Side-chain swaps in a minibinder against an XRE family transcriptional regulator

A tryptophan in a loop between helices is the most distinctive residue at this site on the target, an XRE family transcriptional regulator. Its broad indole ring lies near a helix bearing arginines and a glutamate. The starting binder had 67 residues, with two helices joined by a loop.

Target sequence: MSGEESTRLARALIEFREAEGISERELARRTWLSEATIRTFERDRGDLPTPTVARSFEEVLGWAPGSIKTAPSEAMGREASADSPMDLE

Starting binder: PSEEEAEEEFRREIKEIFSQFLKYKRLVLSDPELSPEEKEREIENAFNRLAEFLREAYEEYLRRRRQ

A model of the two together, with the target as the first chain:
Amino acid sequence: MSGEESTRLARALIEFREAEGISERELARRTWLSEATIRTFERDRGDLPTPTVARSFEEVLGWAPGSIKTAPSEAMGREASADSPMDLE
Amino acid sequence: PSEEEAEEEFRREIKEIFSQFLKYKRLVLSDPELSPEEKEREIENAFNRLAEFLREAYEEYLRRRRQ
Repeated sequence: MSGEESTRLARALIEFREAEGISERELARRTWLSEATIRTFERDRGDLPTPTVARSFEEVLGWAPGSIKTAPSEAMGREASADSPMDLE
Repeated sequence: PSEEEAEEEFRREIKEIFSQFLKYKRLVLSDPELSPEEKEREIENAFNRLAEFLREAYEEYLRRRRQ
């Protein structure tokens, strides 16, 4: 269940970067996310993004809102626990 | 001409940076799954990232200008 979804996201992000010819830093800039967040989802740790992170990926990938399955809880090593401030306080 | 090119690139980058910030802000504000407090916090975080991206663009401009 969660493993297939996280793998799908990781593959999509990597394929997008390669197709655009951009770096992880540039993808982070376009998504307004940290490079650490980008690496987290490209390296496929089995986590799912929060809704905001997923919406940002969808916007950049050109996907319909809701296309990326999200985690409603502590999963994903949320940006707050890794490198990004958390908007949950 | 090099200085003019550096300025043009810098202005273009600044416009893009603000455009991306505004897009992200709209995503946050329109997300029905975020509480008002979560929205406010994420916008603060996004604003801090805006400052970092603007600084980086200015530093890149300085490098290009010095060629």

Every structure and binding effect described here was computed, and none was measured. A script chose the swaps, all of them in the binder, and each candidate was built from and compared with the best design so far.

Candidate 1. The binder was altered by Glu42Asp, and its predicted grip on the target stayed about as it was. Neither acid made a steady target contact from this spot on the second helix, so shortening the side chain had little to disturb, although the pose shifted. The starting design was retained.

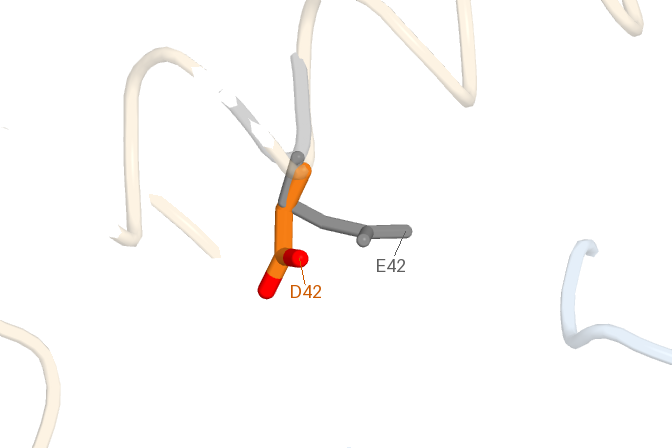
Glu42Asp, with the old binder laid onto the new pose and no target residue near enough to draw; close-ups show old side chains in gray, new ones in orange and target residues in blue. Dashes in these pictures mark polar contacts in a single prediction; only those that persist from model to model count as bonds in the text.

Candidate 2. The predicted grip of the Ile17Trp, Glu42Arg, Arg49Tyr variant loosened greatly. Binder Ile17 had rested against target Arg29, and binder Arg49 had lain on target Trp32 while hydrogen bonding to its backbone; position 42 had no steady partner. The variant found no reliable pose and was dropped. The new rings may have crowded the interface, but no single swap could be blamed.

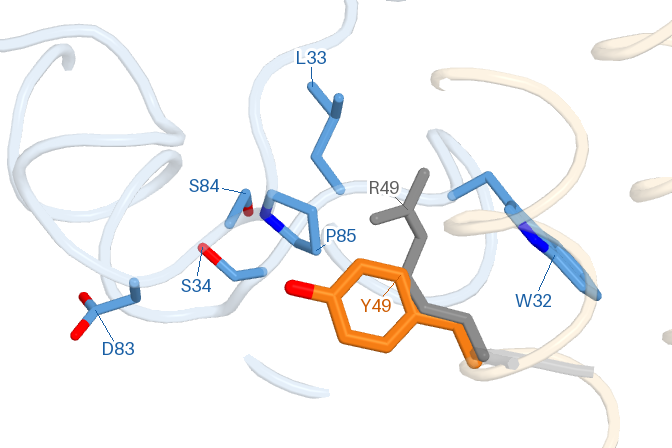
Arg49Tyr, laid onto the earlier design's pose, near target Trp32, Leu33 and Ser34.

Candidate 3. Once Tyr24Glu was made, the binder was predicted to grip far more loosely than the best design so far. The tyrosine, on the first helix, had packed against target Trp32 and Thr52, and without it the binder could not be placed with confidence. A charged carboxylate was probably a poor substitute for a ring beside the indole. The swap was discarded.

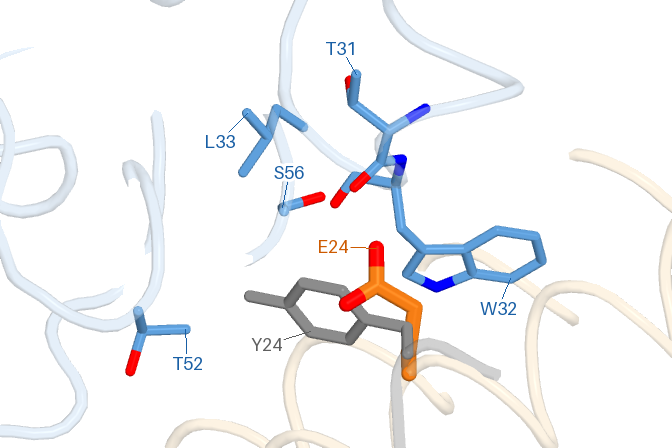
Tyr24Glu, laid onto the earlier design's pose, with target Trp32, Thr52 and Ser56.

Candidate 4. The binder was altered by Arg49Met, which tightened its predicted grip. Methionine gave up the hydrogen bond to the backbone of target Trp32 but still packed against that residue. The pose shifted, and binder Leu27, Asp31 and Glu33 lost contacts with target Ser56, Thr52 and Pro51, respectively. Since the gain came despite these losses, a flexible, uncharged chain may simply have been easier to bury beside the indole. This became the best design so far.

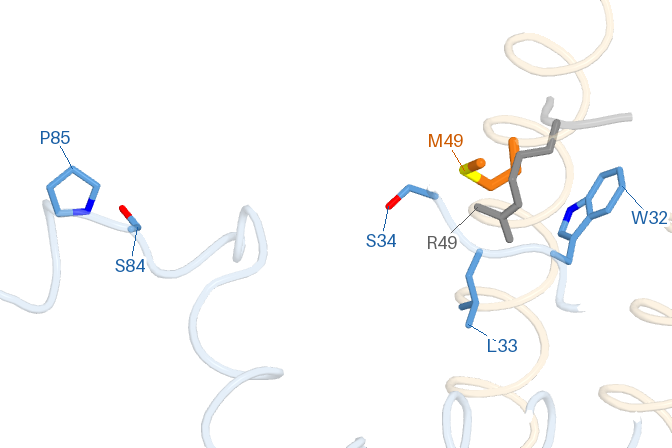
Arg49Met beside target Trp32, Leu33 and Ser34.

Candidate 5. The modelled grip of the Gln20Tyr variant tightened greatly. On the first helix, glutamine had touched target Arg30 and Trp32. Tyrosine kept both, added packing against target Arg29 and hydrogen bonded to target Glu26. It seemed well matched to this mixed patch, offering a flat face to the arginines and tryptophan and a hydroxyl to the acid. The swap was carried forward.

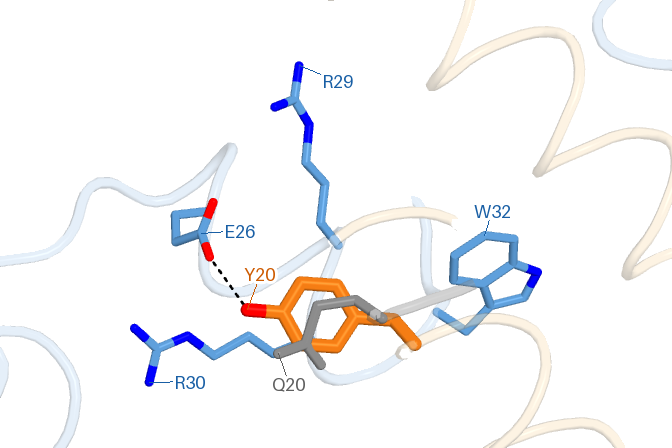
Gln20Tyr among target Glu26, Arg29, Arg30 and Trp32.

Candidate 6. Once Phe10Tyr, Lys23Arg and Tyr24Phe were made, the binder was expected to grip more tightly than the best design so far. Position 10 had no steady target contact before or after. Lys23 had none either, whereas Arg23 hydrogen bonded to the backbone of target Arg30 and packed against target Glu59. Binder Tyr24 had by then touched only target Trp32, and Phe24 also reached target Thr52 and Ser56. As the pose shifted, binder Leu27 moved from target Arg55 to Glu59. Arginine's reach and the less polar ring were both plausible contributors, though this candidate could not separate them. All three swaps were carried forward.

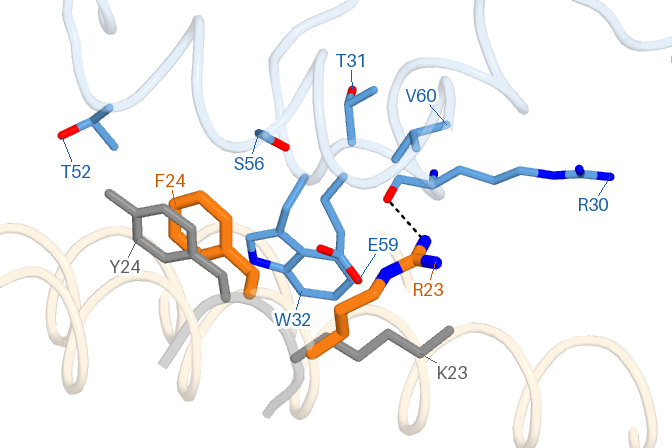
Tyr24Phe and Lys23Arg with target Arg30, Trp32, Thr52, Ser56 and Glu59.

Candidate 7. The binder was altered by Glu16Ser, Ile17Val and Leu34Val, and its predicted grip became much looser. Ser16 removed a like-charge approach to target Glu26 but only grazed target Arg29. Val17 kept isoleucine's contact with target Trp32 and lost that with Arg29, while loop position 34 still just brushed target Thr52. Binder Tyr20 also lost its hydrogen bond, and the salt bridge of binder Glu56 moved from target Arg29 to Arg25. Thinner coverage of Arg29 may have outweighed any relief from repulsion. None of the swaps was kept.

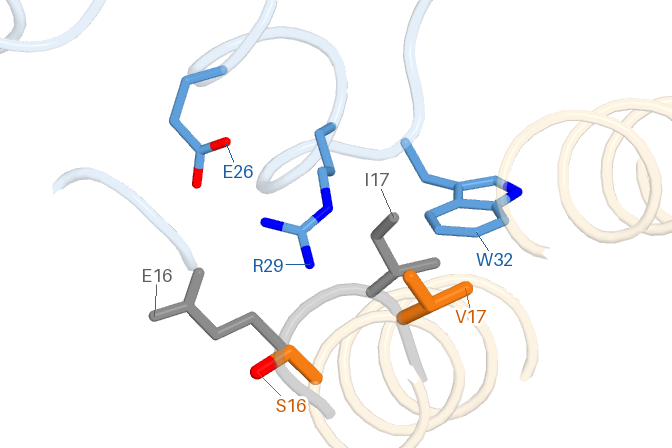
Ile17Val and Glu16Ser near target Glu26, Arg29 and Trp32.

Candidate 8. The predicted grip of the Leu50Arg variant neither tightened nor loosened appreciably. Both residues packed against target Trp32 from the second helix. Arginine's hydrocarbon stem could presumably stand in for leucine while its charge stayed exposed. Leu50 was retained.

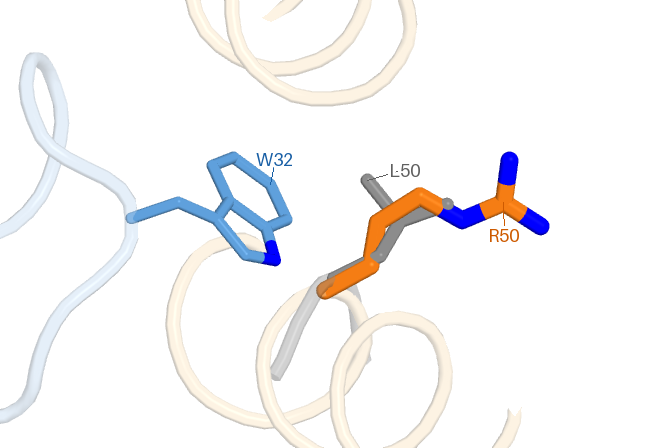
Leu50Arg against target Trp32.

Candidate 9. Once Leu27Asn, Phe53Met and Ala57Tyr were made, the binder was predicted to grip far more loosely than the best design so far. Asn27 hydrogen bonded to target Glu59, where leucine had packed. Met53 kept phenylalanine's partners, target Arg29 and Trp32, and Tyr57 hardly touched Arg29, like the alanine before it. The pose shifted, costing binder Glu13 its salt bridge and binder Ile17 its packing with that arginine. Losing the rigid ring at 53 may have mattered, but that swap was not tested alone. The candidate was set aside.

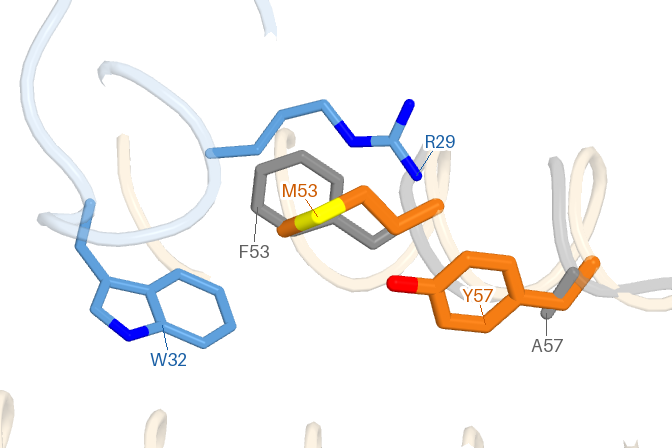
Phe53Met and Ala57Tyr, with the old binder laid onto the new pose, near target Arg29 and Trp32.

Candidate 10. The binder was altered by Arg23Lys, Glu38Phe and Glu56Arg, which loosened its computed grip. Lys23 lost the backbone hydrogen bond to target Arg30 and scarcely reached target Glu59. Arg56 replaced a salt bridge to target Arg29 with a positive charge close to target Arg25. Position 38, formerly without a steady partner, packed against target Ala75 in the shifted pose. The changes at 23 and 56 both looked unfavorable, though their shares were unknown, and all three swaps were dropped.

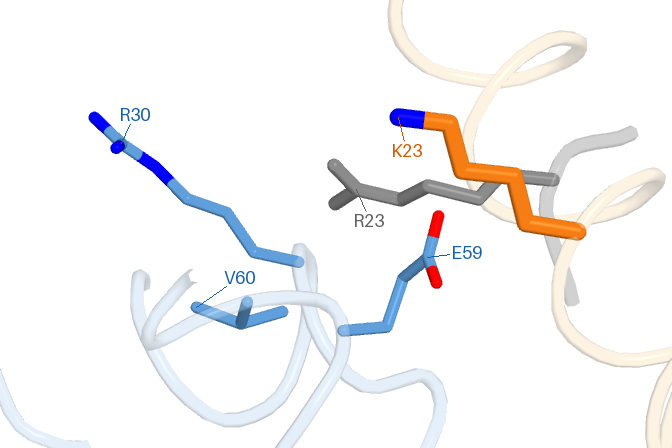
Arg23Lys near target Arg30, Glu59 and Val60.

Candidate 11. The predicted grip of the Tyr20Met variant loosened. Methionine still packed against target Arg29, Arg30 and Trp32 but could not supply the hydrogen bond to target Glu26. The pose shifted, and binder Arg23 lost its backbone bond to target Arg30. Taken with the earlier glutamine, this suggested that the site preferred a ring and a polar tip together. Tyr20 stayed.

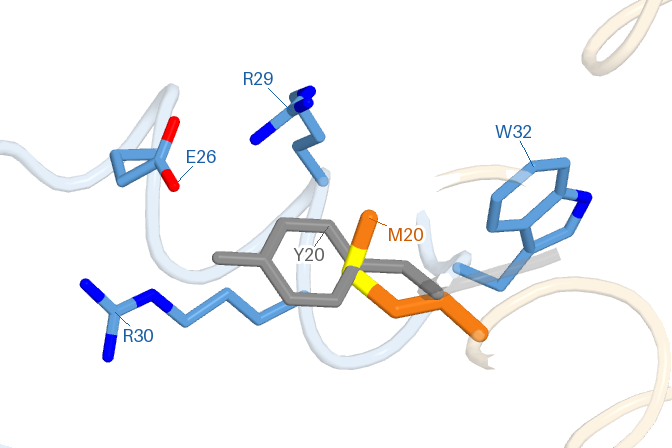
Tyr20Met among target Glu26, Arg29, Arg30 and Trp32.

Candidate 12. Once Arg41Met was made, the binder was expected to grip about as tightly as the best design so far. Neither side chain made a steady target contact from this part of the second helix, and new packing between binder Glu42 and target Thr52 brought no evident benefit. The swap was not adopted.

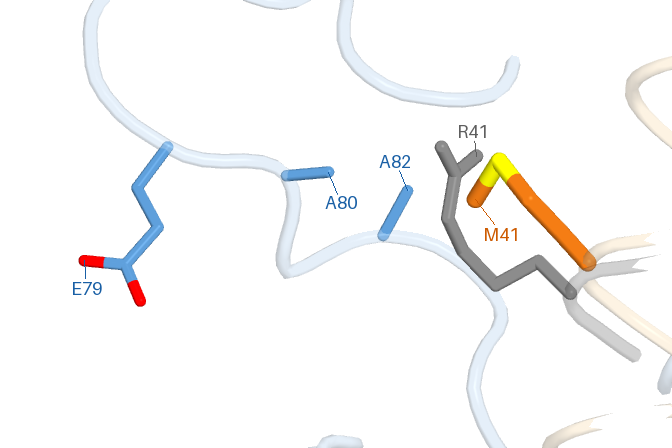
Arg41Met with target Glu79, Ala80 and Ala82.

Candidate 13. The binder was altered by Glu56Asp, leaving its predicted grip essentially unchanged. Glutamate had formed a salt bridge with target Arg29, and aspartate paired with both Arg25 and Arg29. Either acid apparently suited this basic patch, and the added exposed ion pair seemed worth little. Glu56 was retained.

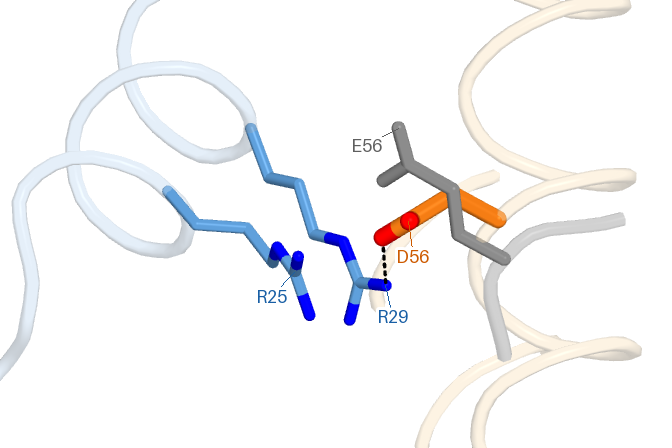
Glu56Asp with target Arg25 and Arg29.

Candidate 14. The modelled grip of the Glu38His variant loosened. The glutamate had no steady target contact, and histidine only brushed target Arg78, so the local contacts did not explain the result. Farther away, binder Tyr20 lost its hydrogen bond to target Glu26 and binder Glu56 switched from target Arg29 to Arg25, hinting at an indirect effect. The swap was discarded.

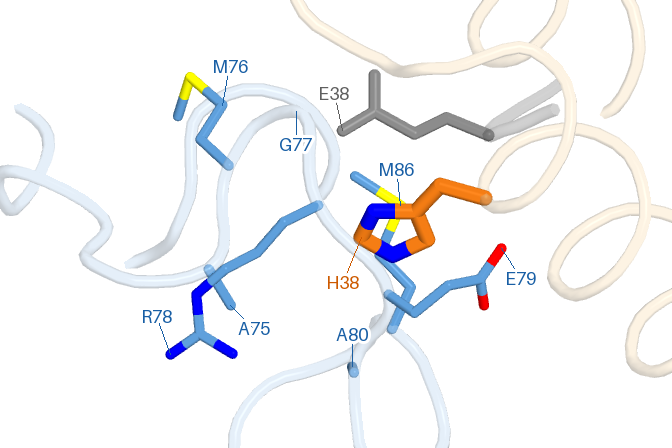
Glu38His near target Ala75, Arg78 and Glu79.

Candidate 15. Once Arg23His was made, the binder was predicted to grip more loosely than the best design so far. Histidine hydrogen bonded to target Glu59 but gave up the bond to the backbone of target Arg30, and binder Phe24 lost contact with target Ser56. Like lysine, histidine seemed unable to span the two target helices as arginine's long side chain did. Arg23 stayed.

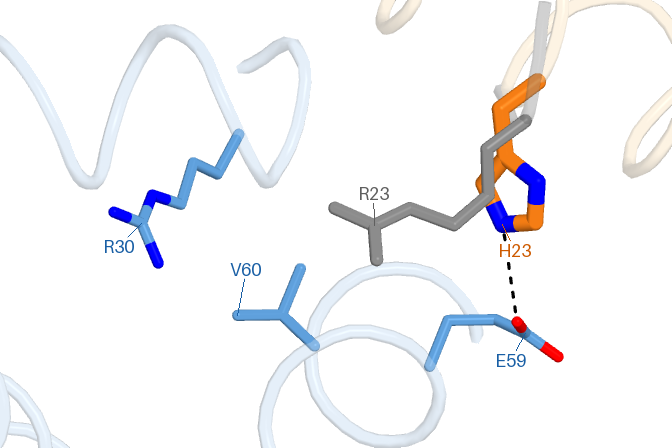
Arg23His near target Arg30, Glu59 and Val60.

Candidate 16. The binder was altered by Phe21Leu, Glu37Lys and Glu42Arg, and its predicted grip remained about the same. Leu21 packed against target Trp32 as phenylalanine had, and position 37 remained without a steady partner. Position 42 exchanged a glancing contact with target Thr52 for similarly faint ones with target Ala80 and Asp83. In the shifted pose, binder Glu16 took over from Glu13 in pairing with target Arg29. Binder Tyr20 lost its hydrogen bond, so that bond was apparently not indispensable. The swaps were not kept.

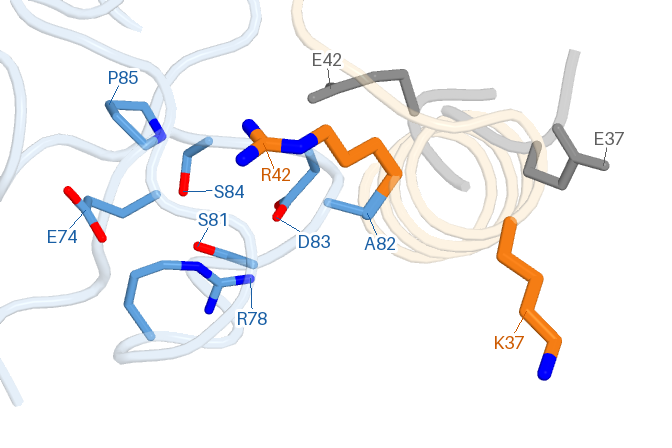
Glu42Arg and Glu37Lys with target Glu74, Arg78 and Asp83.

Candidate 17. The predicted grip of the Met49Arg variant loosened. Restoring arginine recovered the backbone hydrogen bond to target Trp32 and preserved packing on target Trp32 and Leu33. However, binder Tyr20 lost its bond to target Glu26, and binder Glu56 again moved from target Arg29 to Arg25. In agreement with candidate 4, the backbone bond seemed not to repay the cost of placing a charge here. Met49 stayed.

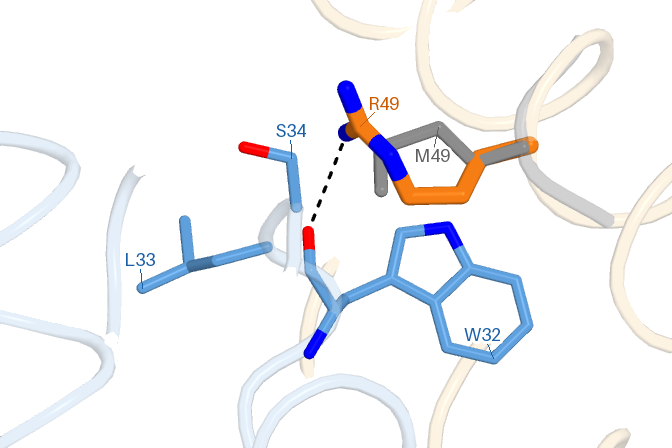
Met49Arg beside target Trp32, Leu33 and Ser34.

Candidate 18. Once Phe24Gly was made, the binder was expected to grip more loosely than the best design so far. The ring had packed against target Trp32, Thr52 and Ser56, whereas glycine made only marginal contact with Trp32, and the pose shifted. Glycine probably left a gap and may also have destabilized the helix. As with the earlier glutamate, removing the ring was unfavorable, and Phe24 was retained.

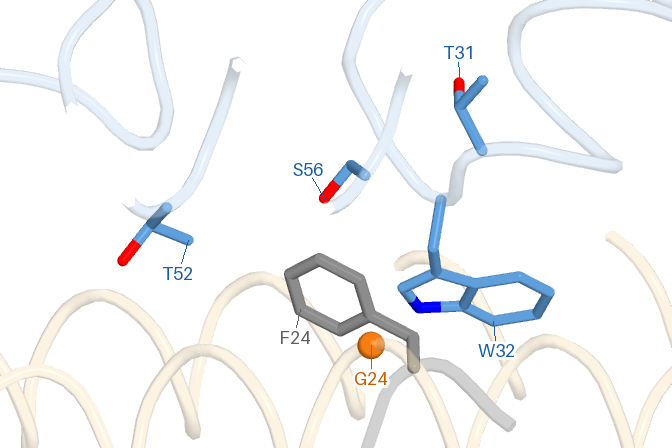
Phe24Gly with target Trp32, Thr52 and Ser56.

Candidate 19. The binder was altered by Phe21Leu, Arg41Met and Leu50Ile, and its predicted grip loosened sharply. Binder Phe21 and Leu50 had both packed against target Trp32, while Arg41 had no steady partner. No trustworthy pose emerged. The first two swaps had been tolerated in separate candidates, which cast suspicion on isoleucine's branching near the backbone, or on changing two neighbors of the tryptophan at once. Neither idea was tested separately, and the candidate was dropped.

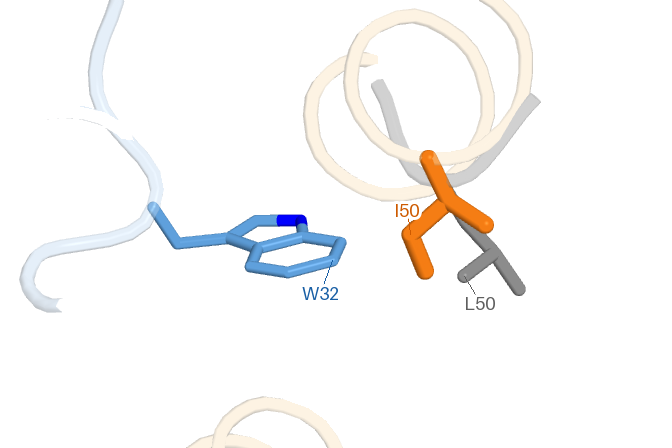
Leu50Ile, laid onto the earlier design's pose, beside target Trp32.

The best design overall was candidate 6, carrying Phe10Tyr, Gln20Tyr, Lys23Arg, Tyr24Phe and Arg49Met. It was predicted to bind far better than the start, and its interface was modelled with confidence.

Final binder: PSEEEAEEEYRREIKEIFSYFLRFKRLVLSDPELSPEEKEREIENAFNMLAEFLREAYEEYLRRRRQ

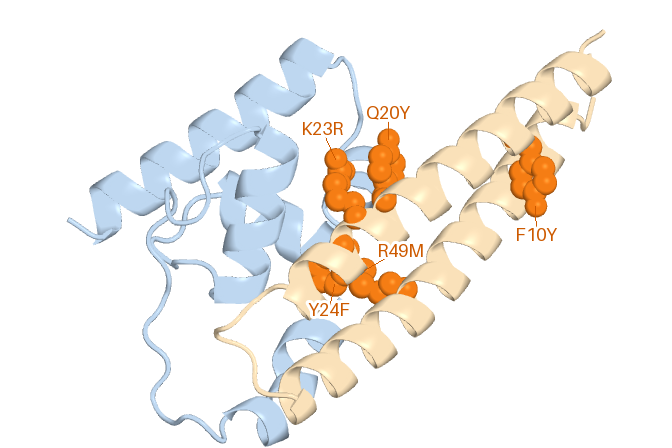
The whole final complex, with the target in pale blue, the binder in pale orange and side chains that differ from the start as orange spheres.

The predictions favored a binder that enclosed target Trp32 with largely nonpolar side chains from both helices: Ile17, Tyr20, Phe21, Phe24, Met49, Leu50 and Phe53, with binder Ala46 supplying a backbone hydrogen bond. The clearest preferences were tyrosine at 20, reaching target Glu26 and the neighboring arginines, an aromatic ring at 24, and methionine over arginine at 49. Around that core, they favored arginine at binder position 23 and acids facing target Arg29, supplied by Glu13 and either glutamate or aspartate at 56.

They disfavored an acid or glycine at 24, methionine at 20 and histidine at 23 or 38. Combined swaps also argued, less certainly, against a positive charge at 56, thinner packing on target Arg29 and changing several neighbors of target Trp32 together. Binder positions 41 and 42 offered little with the residues tried, and an added hydrogen bond or salt bridge did not by itself ensure a tighter predicted grip.